User: How can a binder cover a greasy patch of phenylalanine, proline and methionine while also satisfying the polar backbone of the glycine-rich loops beside it? That is the problem at this site on a limonene-1,2-epoxide hydrolase domain-containing protein from Betaproteobacteria.

The target sequence: MQSTLEQRNIDIVRNFCADWSKCSNQALLPYFTEDAVYHNMPWAPLKGHQAIGDFLAPFWSMLDSITFDVLNIAANGAVIFTERVDYFRFKNGGKLDLPVNGVFELNAEGKITQWREYWDLADWIKQGGPAG

The starting minibinder: LKAKKKEVDKLVKEVEEMVEEDDGELDEELKNLLRRLNNYYDYFSDAVKIYEKRLKSPDQPPSSSLVQRLREVYPLIKELAEEVMEKLKKRKKQ

Model: The structures here are computed rather than measured, as is every verdict on whether a substitution strengthens, weakens or maintains binding.

User: What does Lys87→Arg do in the binder's third helix?

Model: It is predicted to be tolerated, and the starting design remains the running best. Neither side chain keeps steady contact with the target, and the positive charge is conserved.

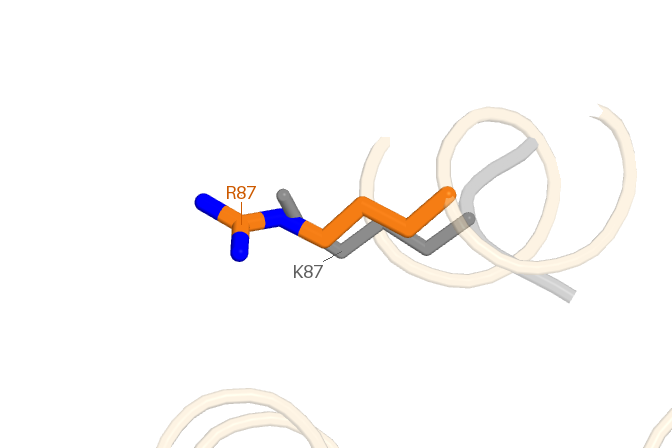
Lys87→Arg, with the old side chain gray and the new one orange; target residues, blue in close-ups, are too distant to appear. Dashes in these pictures mark polar contacts in a single prediction; only those that persist from model to model count as bonds in the text.

User: And Arg35→Gln, in the second helix?

Model: This mutant is superior by the score and becomes the running best. Arginine rests against target Gly94, whereas glutamine lies against target Gly128 and hydrogen-bonds to the backbone of Gln127. Binder Asn32 gains bonds to the backbone of target Ile125 and Lys126, and binder Tyr40 shifts its backbone bond from target Gly129 to Ala131. The shorter, neutral amide may let the helix settle against this exposed backbone.

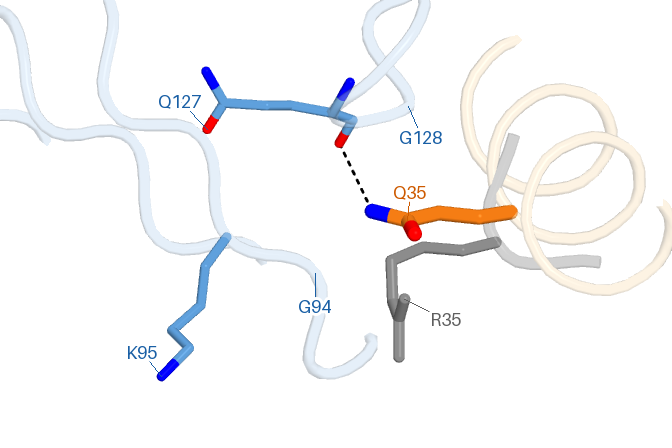
Arg35→Gln beside target Gly94, Lys95, Gln127 and Gly128.

User: How does Arg69→His fare in the third helix?

Model: It is predicted to be severely damaging, so arginine stays. Both residues touch target Phe55, but the newly gained bonds from binder Asn32 to target Ile125 and from binder Tyr40 to target Ala131 disappear. A short, rigid ring may reach Phe55 only by shifting the binder.

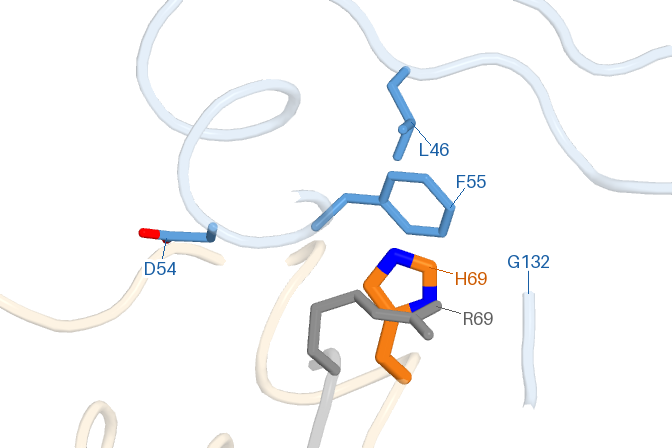
Arg69→His with target Leu46, Asp54, Phe55 and Gly132.

User: What about Asp42→Leu in the second helix?

Model: The mutant is far inferior by the score and is dropped. Aspartate sits against target Met62, which might seem a natural partner for leucine. However, the prediction yields no reliable placement for this mutant, so contacts cannot explain the result.

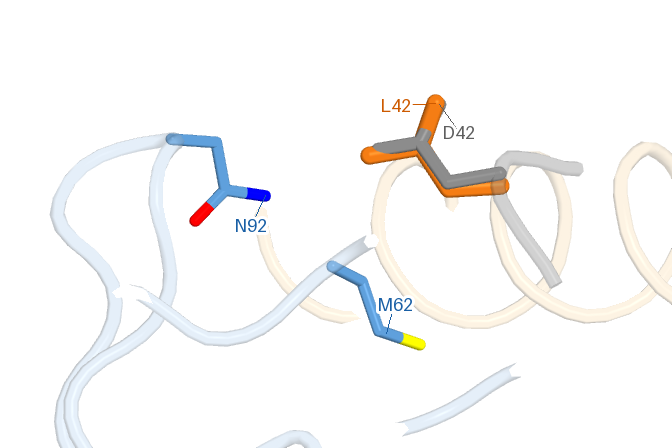
Asp42→Leu near target Met62 and Asn92.

User: And Asp42→Val?

Model: This too is predicted to be severely damaging. Valine only grazes target Ser61 and Met62. Although new contacts form elsewhere, binder Ala47 and Ile50 lose their hold on target Pro58 and Ala57, respectively. Valine's poor fit to helices may add to the cost of removing aspartate, which is retained.

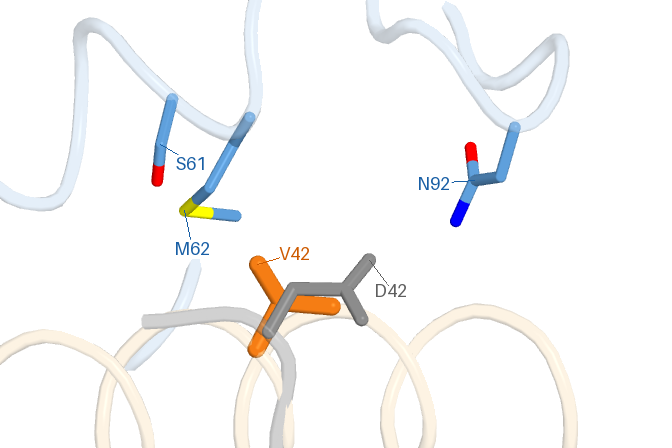
Asp42→Val near target Ser61, Met62 and Asn92.

User: What happens with Asp46→Asn, a turn further along?

Model: The substitution is predicted to be advantageous and joins Gln35 in the running best. Asparagine keeps aspartate's contact with target Pro58 and its hydrogen bond to Ser61, and adds a bond to the Pro58 backbone. The likely reason is that an amide can donate a hydrogen to a carbonyl, which a charged carboxylate cannot.

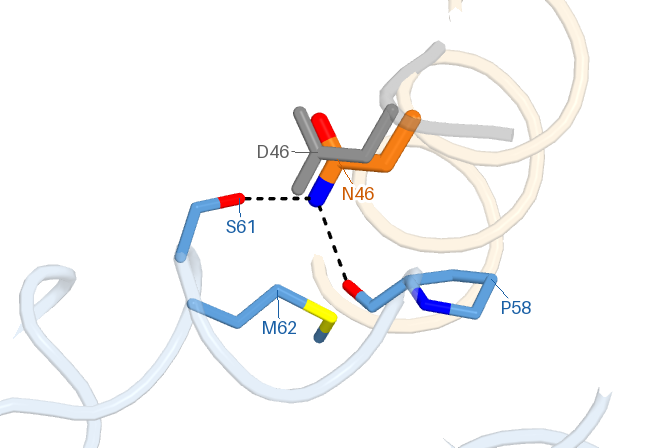
Asp46→Asn with target Pro58, Ser61 and Met62.

User: How about Tyr43→Met in the same helix?

Model: It is inferior by the score and is set aside. Tyrosine nestles among target Pro58, Phe59 and Met62 while hydrogen-bonding to the Phe55 backbone. Methionine covers the same patch and reaches target Pro130, but loses that bond, suggesting that nonpolar contact is only part of this position's job.

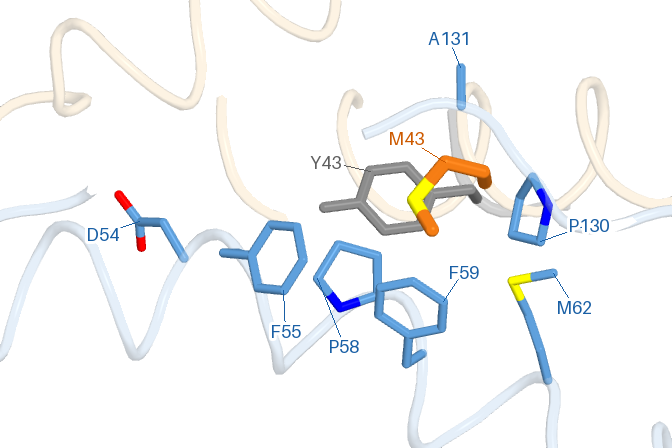
Tyr43→Met among target Phe55, Pro58, Phe59, Met62 and Pro130.

User: What does Ala47→Tyr do, also in that helix?

Model: It is predicted to be highly damaging, so alanine stays. Alanine touches target Pro58, and tyrosine extends to Phe55 as well. Yet binder Tyr43 loses its bond to the Phe55 backbone, and binder Ile50 leaves target Ala57. The large ring probably crowds its neighbours.

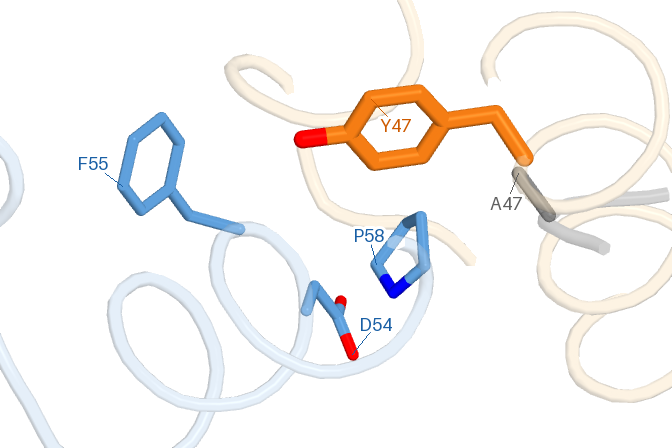
Ala47→Tyr beside target Asp54, Phe55 and Pro58.

User: And Asp42→Tyr?

Model: By the score it is inferior to the running best, which keeps aspartate. Tyrosine still touches target Met62, and binder Asn38 gains a bond to target Asn92, so the contacts offer no clear cause. Since leucine, valine and tyrosine all fall short, a small or negatively charged side chain may matter here.

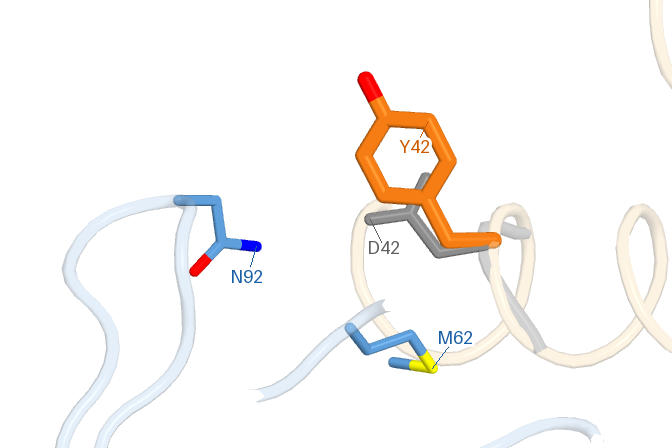
Asp42→Tyr near target Met62 and Asn92.

User: What comes of Tyr43→Ile?

Model: It is predicted to be damaging and is not kept. Like methionine, isoleucine meets target Pro58, Phe59, Met62 and Pro130 but cannot bond to the Phe55 backbone. In both mutants binder Arg69 bonds to that backbone instead, apparently without making up for tyrosine's ring and hydroxyl.

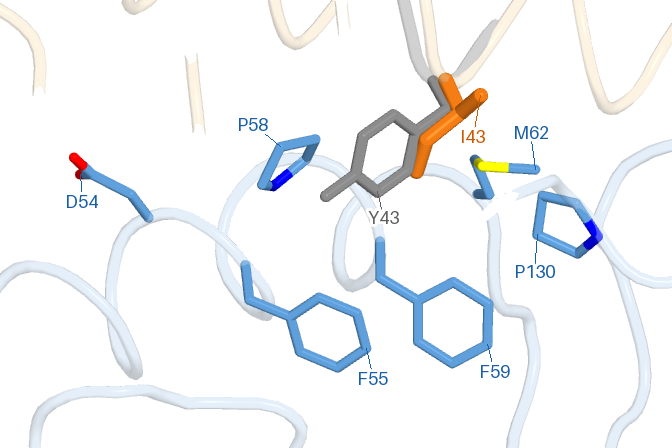
Tyr43→Ile among target Phe55, Pro58, Phe59, Met62 and Pro130.

User: In the third helix, what about Val73→Lys?

Model: The mutant is about level by the score, leaving the running best unchanged. Valine scarcely reaches target Ala131, while the longer lysine lies against it. New contacts with target Gln50 accompany a lost one with Ala51, and the extra reach seems to bring no net benefit.

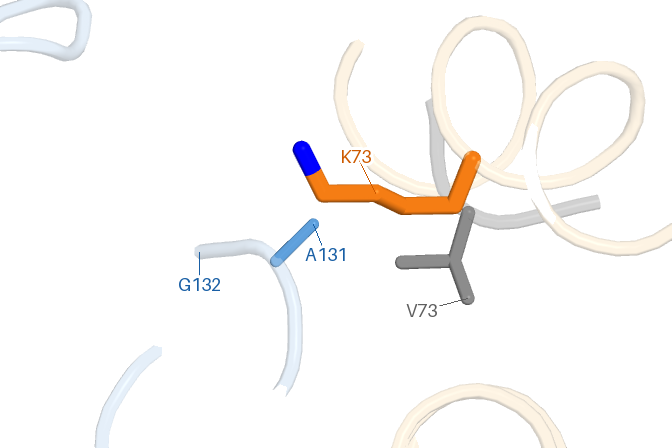
Val73→Lys beside target Ala131 and Gly132.

User: And Leu66→Ile, earlier in that helix?

Model: It is predicted to be tolerated, but is not carried forward. Both isomers touch target Asp54, and isoleucine also bonds to it through its own backbone. Binder Arg69 meanwhile stops resting on target Gly132, so the changes may cancel.

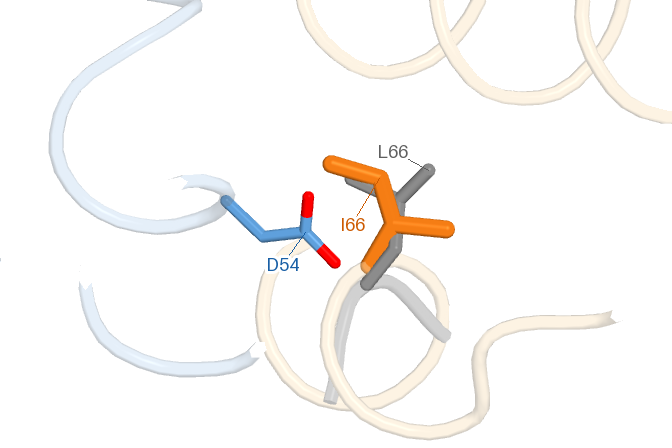
Leu66→Ile beside target Asp54.

User: How does Arg69→Met compare?

Model: It is roughly equal by the score, and the running best keeps arginine. Methionine preserves the contact with target Phe55 but gives up the contact and backbone bond that arginine now makes with target Gly132. Taken with the histidine mutant, this suggests that length and flexibility matter more here than charge.

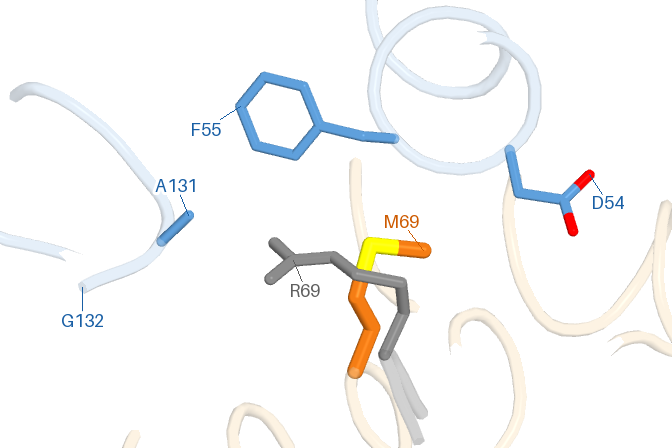
Arg69→Met with target Asp54, Phe55, Ala131 and Gly132.

User: What about Val73→Asn?

Model: This substitution is predicted to be advantageous and enters the running best. Where valine only brushes target Ala131, asparagine sits against it and hydrogen-bonds to its backbone. Binder Tyr43 also reaches target Pro130, and binder Arg54 and Pro61 engage target Gln50. The lysine mutant gains those Gln50 contacts too without improving, so the Ala131 bond is a likelier explanation.

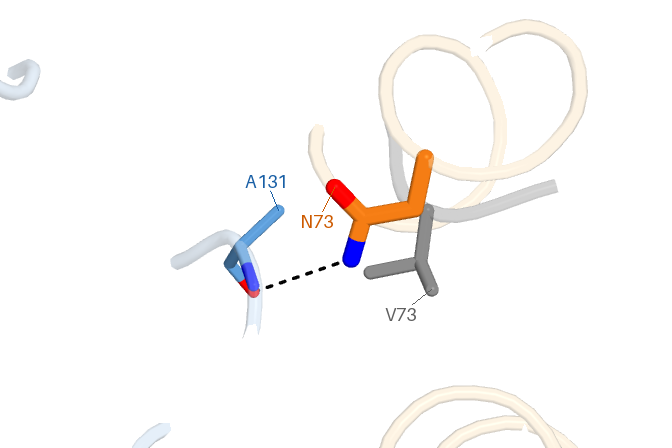
Val73→Asn beside target Ala131.

User: And next door, Glu72→Lys?

Model: The mutant is superior by the score and takes over as the running best. Glutamate has no lasting target contact, whereas lysine hydrogen-bonds to the backbone of target Gly132. That residue ends the chain shown, so a positive charge may suit its terminal carboxylate. The gain comes even though binder Ser63 and Leu66 let go of target Asp54, which binder Ile50 now touches.

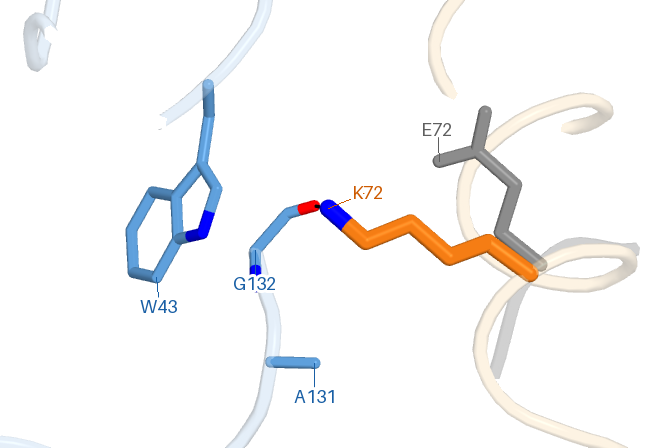
Glu72→Lys with target Trp43, Ala131 and Gly132.

User: What does Asn39→Gln do in the second helix?

Model: It is predicted to be damaging, so asparagine stays. Asparagine fits against target Met62 and Phe90 while bonding to Asn92 and the Gly128 backbone. Glutamine keeps only the Phe90 contact, and binder Asn73 loses its bond to target Ala131. The extra methylene probably pushes the amide out of register with its partners.

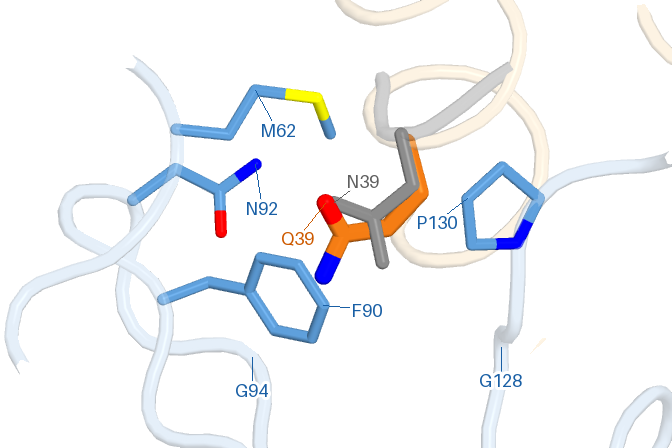
Asn39→Gln among target Met62, Phe90, Asn92 and Gly128.

User: Which design is best overall?

Model: The one carrying Arg35→Gln + Asp46→Asn + Glu72→Lys + Val73→Asn. It is far superior to the start by the score, and its interface is predicted with confidence.

Its sequence: LKAKKKEVDKLVKEVEEMVEEDDGELDEELKNLLQRLNNYYDYFSNAVKIYEKRLKSPDQPPSSSLVQRLRKNYPLIKELAEEVMEKLKKRKKQ

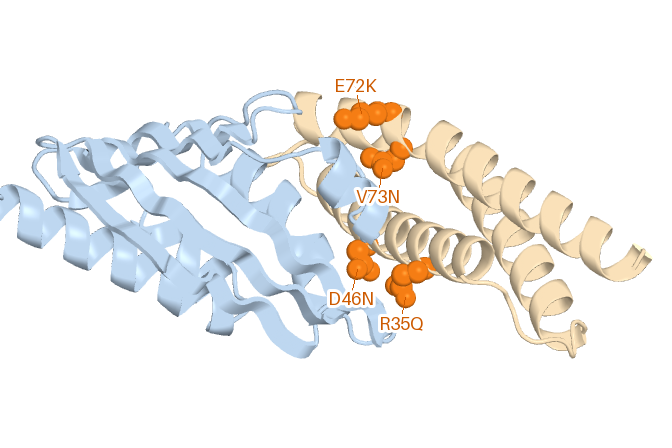
The final complex, with the target pale blue, the binder pale orange and the side chains that differ from the start as orange spheres.

User: So what does this target want from a binder?

Model: The predictions favor a nonpolar centre surrounded by hydrogen bonds to the target's backbone. The binder's second helix carries most of the interface. There, Tyr43 covers target Pro58, Phe59, Met62 and Pro130 while bonding to the Phe55 backbone. Short amides suit binder positions 39 and 46, and glutamine suits 35, where it ends up bonding to target Asn92 and touching Gly94.

On the third helix, the predictions favor donors at 72 and 73, lysine and asparagine, facing the end of the target chain, and a long, flexible side chain at 69 against target Phe55. In the binder, they argue against trading Tyr43 for a purely nonpolar residue, replacing Asp42 with a hydrophobic one, lengthening Asn39, or placing a bulky ring at 47 or histidine at 69.